# Nanobody design against an SgcJ/EcaC family oxidoreductase

Target, a bacterial SgcJ/EcaC family oxidoreductase: MPAHRPEECDQLLFKTIDTGDLDAALELYEPDAVFVVAPGQVVTGHAAIREVLRGMLAAGGVGNIEGVTSVVSTDGSVAFTRTKGSATHAGPDGKPVTVEFHSVEVVRKQPDGTWRIAIDDPSGMGLA

Starting nanobody, numbered sequentially along the chain: EVQLVESGGGLVQAGGSLRLSCVASGITLSSVMQAWYRQPPGNERDWVATILGDVTYYADSVKGRFTVSRDNAKNTLYLQMNSLEPEDTATYYCWDMLYEIWGQGTLVTVSS

This is the structural model for those sequences.
Amino acid sequence: MPAHRPEECDQLLFKTIDTGDLDAALELYEPDAVFVVAPGQVVTGHAAIREVLRGMLAAGGVGNIEGVTSVVSTDGSVAFTRTKGSATHAGPDGKPVTVEFHSVEVVRKQPDGTWRIAIDDPSGMGLA
Amino acid sequence: EVQLVESGGGLVQAGGSLRLSCVASGITLSSVMQAWYRQPPGNERDWVATILGDVTYYADSVKGRFTVSRDNAKNTLYLQMNSLEPEDTATYYCWDMLYEIWGQGTLVTVSS
């Protein structure tokens, strides 16, 4: 299920993770893609990213997209996307709590014209 | 209010052990991503360990000696530190990805 626009990388990623189709989710990443696992720390490649995605699925999934925007380079070869999402979790008292989150991805146009994620930062703001 | 509060730091001799705790309030530490960092005196904050779901990652300098874990029933993140060395002396911080917040830190001093 390839992405044909930068924003589709994030849209398909959320869908494939939450349905448990991790093979499809991994195909949205470049083979040597970088995933930020904490401020200043990364893992690289599909094997490491699969473990991250499995962990997210075990935690109840990634939640819902509220919106995705992109900024594309002038030659159309690279973009970053900003995803606003929400997830609902059980609070300390057992009542639902909904939390908004923001991610940033750098995505690149592939030789076949599809788009794949080169860098994934699920917190987007983790440098502060 | 959303807070992370570290505890369990103190003075320990080289070769000793400590367990740090990070208690979350105002949120549930679900199986989302959390990390431990440390800041040695006069230095930048260095990554120590990350937990995401049930998968863990460690800095090379602590691998095999430190273990990160989470107890969801107690809403607490732990860092078990064994075989401590003087180079582990630092203020240790916990971090939560979902709320993008840091704790206040707990000081660990390892003496020779």
């Amino acid at each position: 299920m390839p992405a044909h626009r930068p924003e589709e990388c994030d849209q398909l990623l959320f869908k494939t993770i939450d349905t448990g189709d991790l093979d499809a989710a991994l195909e949205l990443y470049e083979p040597d893609a970088v995933f930020v696992v904490a401020p200043g720390q990364v893992v690289t490649g599909h094997a490491a990213i699969r473990e991250v995605l499995r962990g997210m699925l075990a935690a109840g999934g990634v939640g819902n997209i509220e919106g995705v925007t992109s900024v594309v380079s002038t030659d159309g070869s690279v973009a970053f996307t900003r995803t606003k999402g929400s997830a609902t979790h059980a609070g300390p008292d057992g009542k639902p709590v909904t939390v908004e989150f923001h991610s940033v991805e750098v995505v690149r146009k592939q030789p076949d014209g599809t788009w794949r994620i080169a860098i994934d930062d699920p917190s987007g703001m983790g440098l502060a | 209010e959303v807070q992370l509060v570290e505890s369990g730091g103190g003075l320990v001799q080289a070769g000793g052990s400590l367990r740090l705790s990070c208690v979350a309030s105002g949120i549930t530490l679900s199986s989302v991503m959390q990390a431990w960092y440390r800041q040695p005196p006069g230095n930048e904050r260095d990554w120590v360990a990350t937990i995401l779901g049930d998968v863990t990652y460690y800095a090379d300098s602590v691998k095999g000696r430190f273990t990160v874990s989470r107890d969801n029933a107690k809403n607490t993140l732990y860092l078990q530190m064994n075989s401590l060395e003087p180079e582990d002396t630092a203020t240790y911080y916990c971090w939560d990805m979902l709320y993008e917040i840091w704790g206040q830190g707990t000081l660990v001093t390892v003496s020779s």

All structures and effects here come from computational predictions, not measurements.

## 1. V32L

With V32L in CDR1, the binder's predicted hold on the target stays about the same. Valine only grazes target A59, whereas the longer leucine packs against target H89. Elsewhere, binder T50 gains a hydrogen bond while T28 loses one and E100 loses a contact, so the effects may cancel. The change is dropped.

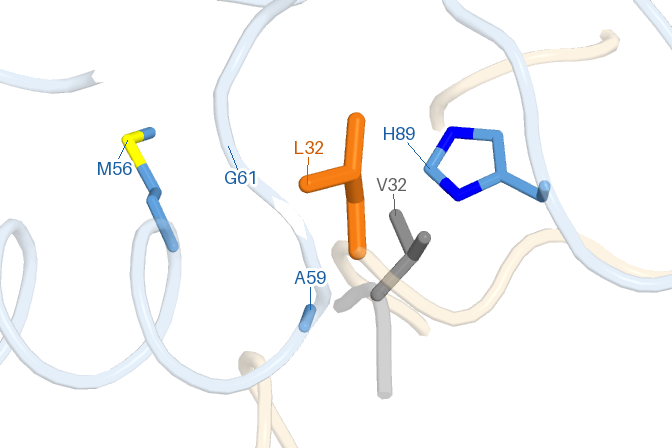
V32L near target A59 and H89, with the old side chain gray, the new one orange and target residues blue. Only one of the repeated predictions is pictured each time, with dashes for its possible hydrogen bonds; only those that persist from model to model count as bonds in the text.

## 2. G53N

The G53N candidate is predicted to bind about as well as the parent sequence. This CDR2 glycine lies at the edge of contact with target G55, and asparagine adds a hydrogen bond to the backbone of target E51. The bond brings no clear benefit, perhaps because it replaces bonds to water. Glycine stays.

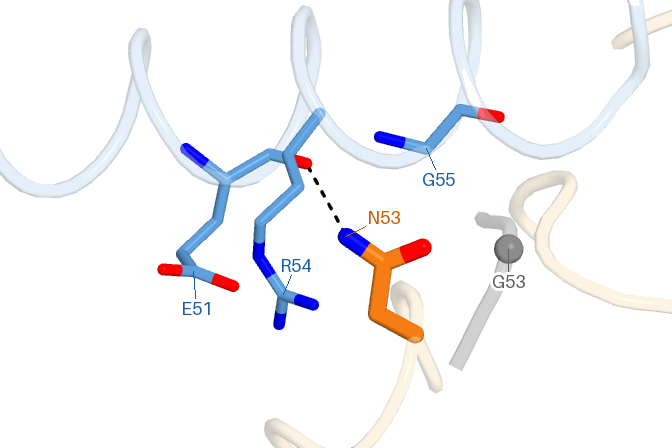
G53N beside target E51, R54 and G55.

## 3. L52Q

Modeling suggests that L52Q loosens binding. The parent's CDR2 leucine rests against V52 and G55 of a target helix, while the candidate has no reliable placement. A polar amide plausibly suits this nonpolar patch poorly, and the change is discarded.

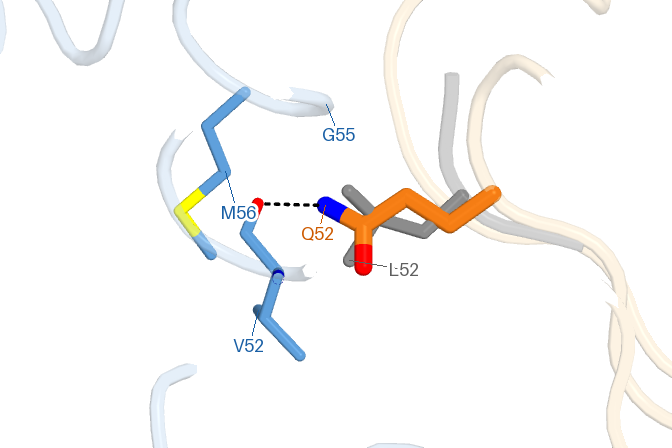
L52Q with target V52, G55 and M56.

## 4. L52Y

Given L52Y, the binder's hold is expected to weaken. Leucine's packing on target V52 and G55 gives way to an uncertain binding arrangement. The rigid tyrosine ring may be too bulky here, so leucine remains.

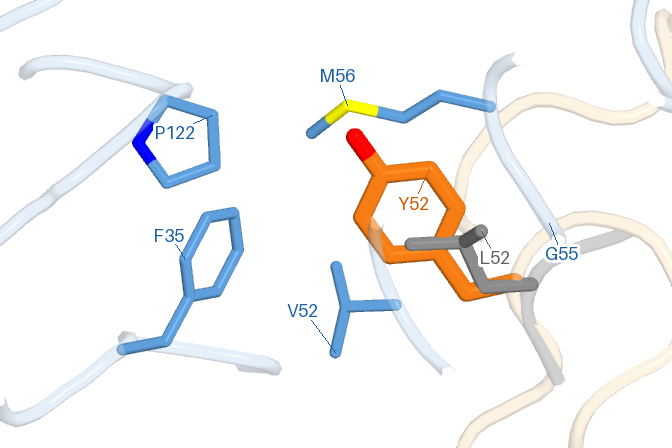
L52Y among target F35, V52, G55, M56 and P122.

## 5. G53L

The G53L candidate is a far worse predicted binder than the parent sequence. Glycine just brushes target G55, and with leucine the complex cannot be placed with confidence. Since asparagine is tolerated, size alone is an unlikely cause; leucine may fit poorly against the helix or disfavor the loop's shape. It is not kept.

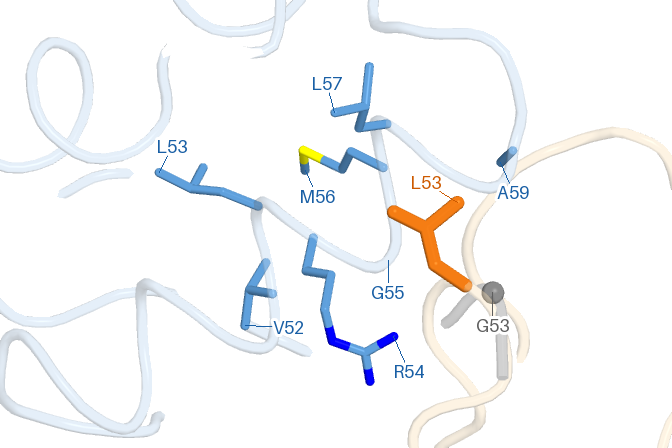
G53L laid onto the parent's pose, beside target residues V52 to L57 and A59.

## 6. T28N

The modeled complex suggests that T28N leaves binding essentially unchanged. In CDR1, threonine hydrogen-bonds to the backbone of target A90 and G91. Asparagine keeps the A90 bond and packs on G91 and P92, apparently an even trade. The parent sequence stands.

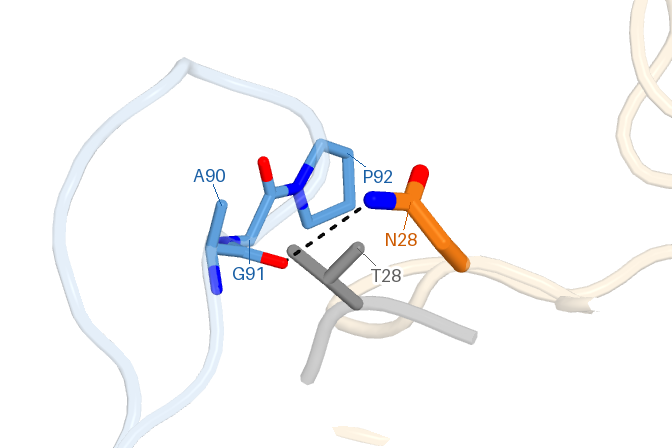
T28N at target A90, G91 and P92.

## 7. L98Q

With L98Q in CDR3, the binder's hold is predicted to tighten. Leucine packs on target H89, V99 and F101, but glutamine retains only V99. Elsewhere, binder T50 gains a hydrogen bond to the backbone of target V37, Y57 reaches that same valine, and T28 trades its A90 bond for packing on target P92. Binder W95 and Y99 each lose a contact. The benefit may come from this resettling, as the local contacts do not explain it. This candidate becomes the parent sequence.

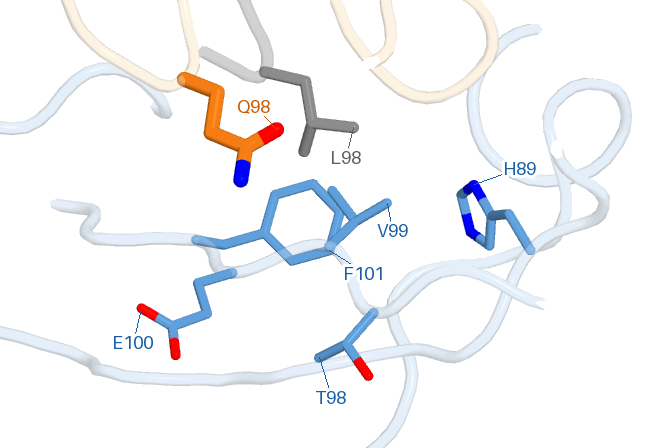
L98Q with target H89 and residues T98 to F101.

## 8. V55A

The V55A candidate is a weaker predicted binder than its parent. The CDR2 valine lightly touches target E51, R54 and G55; alanine skims only E51. Binder L52 also loses target G55, and binder E100 loses a hydrogen bond to the backbone of target M125. Valine's bulk may help seat the loop, and it stays.

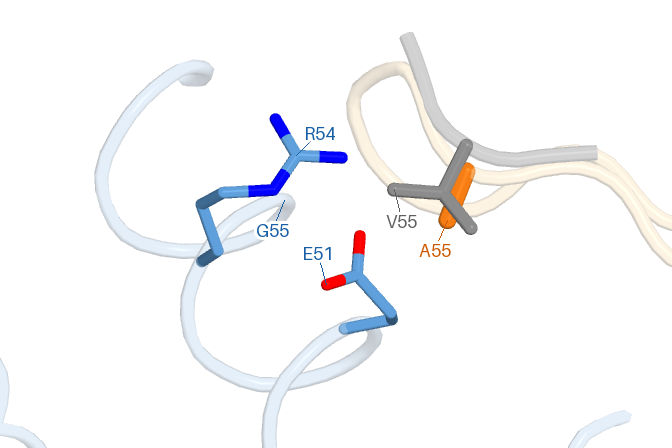
V55A facing target E51, R54 and G55.

## 9. L52I

Modeling indicates that L52I tightens binding. In the current parent, leucine packs on target G55 and M56. Isoleucine covers target V37, V52 and G55, bridging a strand and the helix. Branching closer to the backbone seems to fit better, even though binder Y57 loses target V37 and the bond from binder E100 to target M125 disappears. L52I is carried forward.

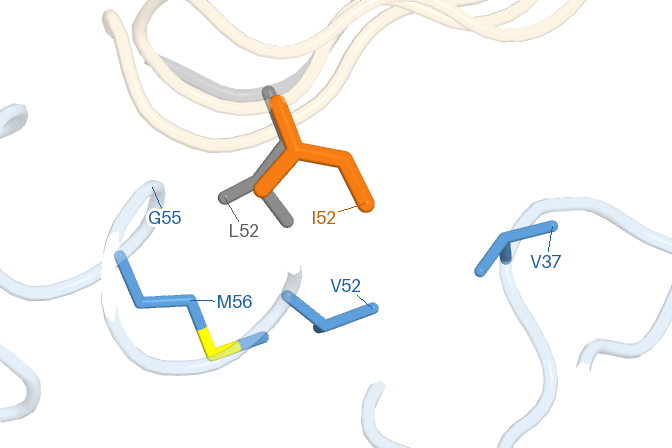
L52I with target V37, V52, G55 and M56.

## 10. I52M

Once I52M is introduced, the predicted hold loosens sharply. Methionine keeps isoleucine's contacts with target V37 and V52 but loses G55. Both side chains are nonpolar, which points to a need for a compact, branched shape over a flexible chain. Isoleucine is retained.

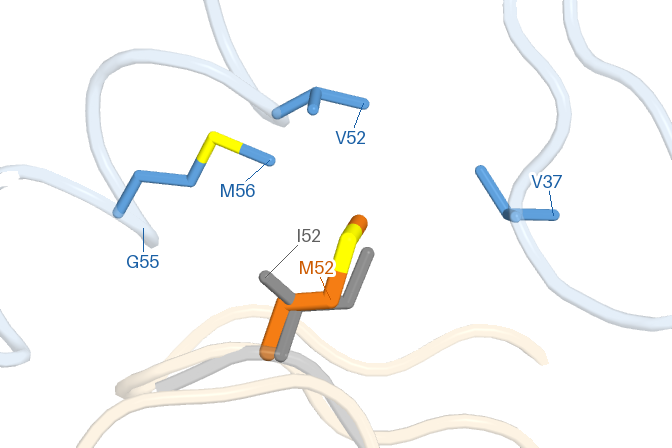
I52M against target V37, V52, G55 and M56.

## 11. T50Y

The T50Y candidate is expected to bind far worse than the parent sequence. This CDR2 threonine both packs on target V37 and hydrogen-bonds to its backbone. Tyrosine yields no dependable pose, probably because the ring cannot fit so close to the strand. The change is rejected.

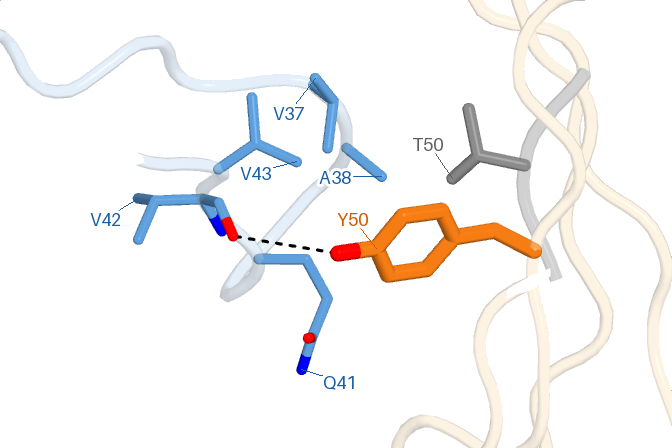
T50Y near target V37, A38 and Q41 to V43.

## 12. W95Q

The modeled complex suggests that W95Q weakens binding. The CDR3 tryptophan packs on target P39 and S123, whereas glutamine hardly reaches target A128. The binder shifts and finds some new contacts, but its Y37 loses a hydrogen bond to the backbone of target P39, and its T28 and T50 lose packing. The broad ring likely helps fix the orientation, and it is kept.

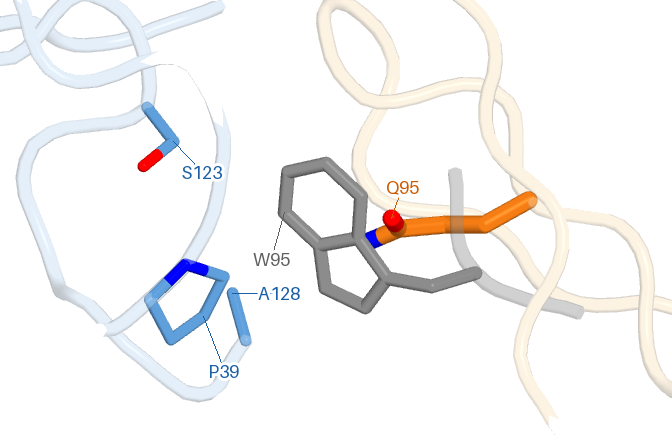
W95Q with target P39, S123 and A128.

## 13. T50S

With T50S, the binder's hold is predicted to loosen greatly. Serine has a hydroxyl too, yet it loses threonine's bond and packing at target V37, only grazing V37 and A38. Binder I52 also slips off target G55. Threonine's methyl may both fill space and orient the hydroxyl, so the parent sequence stands.

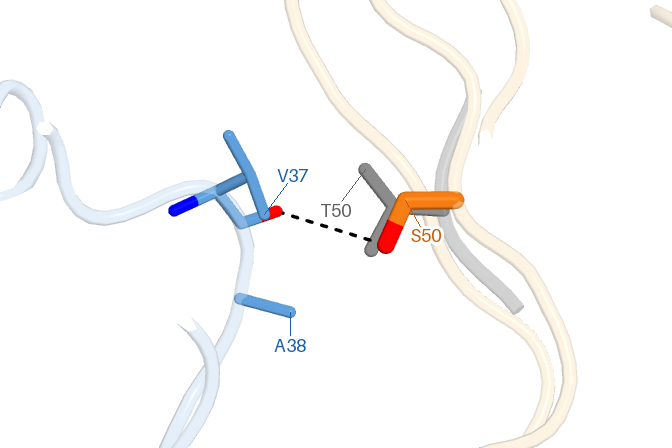
T50S next to target V37 and A38.

## 14. Y57F

The Y57F candidate is a far better predicted binder than its parent. Both rings at this CDR2 position pack on target V43 and V52, so removing the hydroxyl may spare the cost of burying a polar group. Binder I52 adds target M56, binder V55 settles on target G55, and binder Q98 bonds to the backbone of target T98. The gain comes despite losing the salt bridge from binder D54 to target R54 and the contact of binder W102 with target A128. Y57F joins the parent sequence.

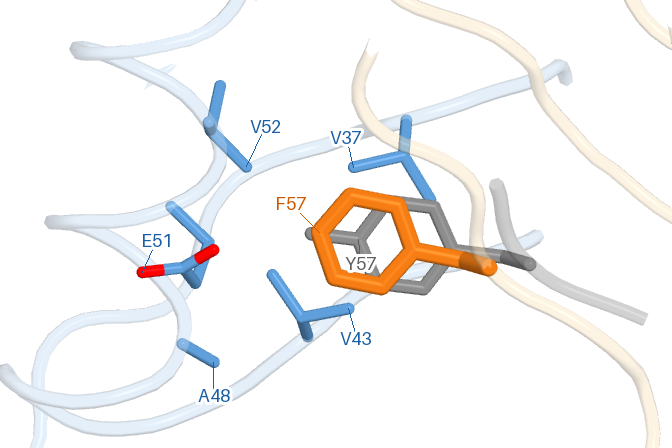
Y57F among target V37, V43, A48, E51 and V52.

## 15. D54V

Modeling suggests that D54V loosens binding. Aspartate and valine both make only marginal contact with target A58, so this CDR2 site's own contacts do not explain the result. Binder V32 and M97 lose target F101, and I52 loses target V37, perhaps because valine alters the loop's seating. Aspartate stays.

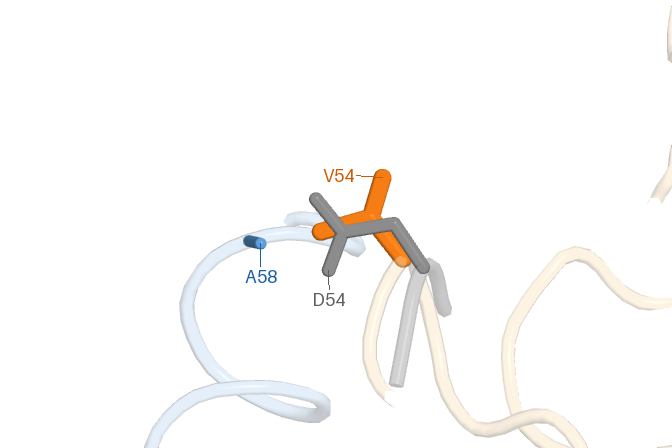
D54V near target A58.

## 16. T50I

Given T50I, the predicted hold weakens markedly. Isoleucine packs more widely, on target V37, A38 and Q41, but lacks the hydroxyl for the V37 backbone bond. Binder W47 gains a bond to target Q41, while V32 and M97 lose target F101 and Q98 loses its bond to target T98. Extra packing appears not to replace threonine's bond, and the change is dropped.

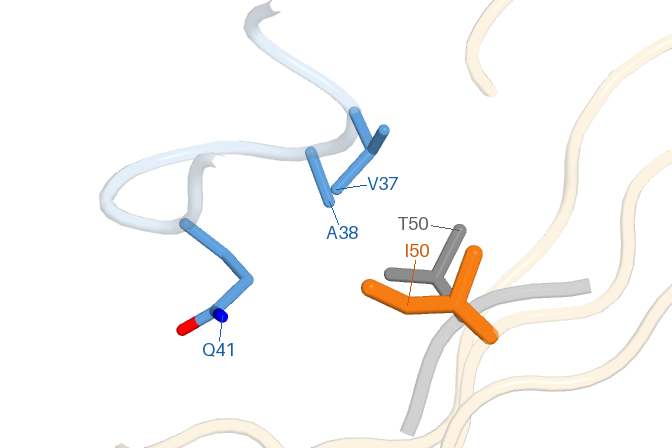
T50I with target V37, A38 and Q41.

## Final design and the target's preferences

The best design carries L98Q+L52I+Y57F and is predicted to bind far better than the start, with a confidently modeled interface.

Final sequence: EVQLVESGGGLVQAGGSLRLSCVASGITLSSVMQAWYRQPPGNERDWVATIIGDVTFYADSVKGRFTVSRDNAKNTLYLQMNSLEPEDTATYYCWDMQYEIWGQGTLVTVSS

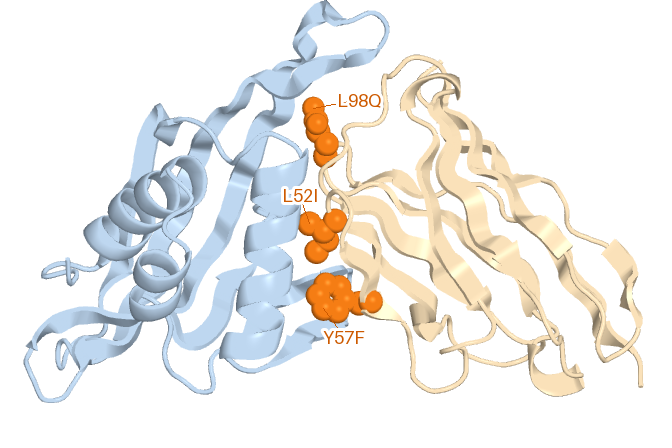
The final complex, with the target pale blue, the binder pale orange and the changed side chains as orange spheres.

The predictions favor a closely fitted CDR2 over the target's V37 strand and neighboring helix. Binder position 50 does best with threonine, which supplies both a hydroxyl and a methyl at target V37. Position 52 favors compact, branched isoleucine against target V37, V52, G55 and M56. Position 57 prefers phenylalanine to tyrosine over target V43 and V52, and position 55 prefers valine to alanine.

Beyond CDR2, the models favor tryptophan at binder 95, which meets target A38 and P39 alongside framework Y37. Glutamine is preferred to leucine at binder 98, beside target T98 and V99. The changes tried at binder 28 and 32 make little difference.

The predictions argue against resizing binder T50 or removing its hydroxyl, against polar, aromatic or unbranched side chains at 52, and against leucine at 53 or valine at 54. Added contacts alone do not reliably improve predicted binding; shape and well-placed polarity appear to matter more.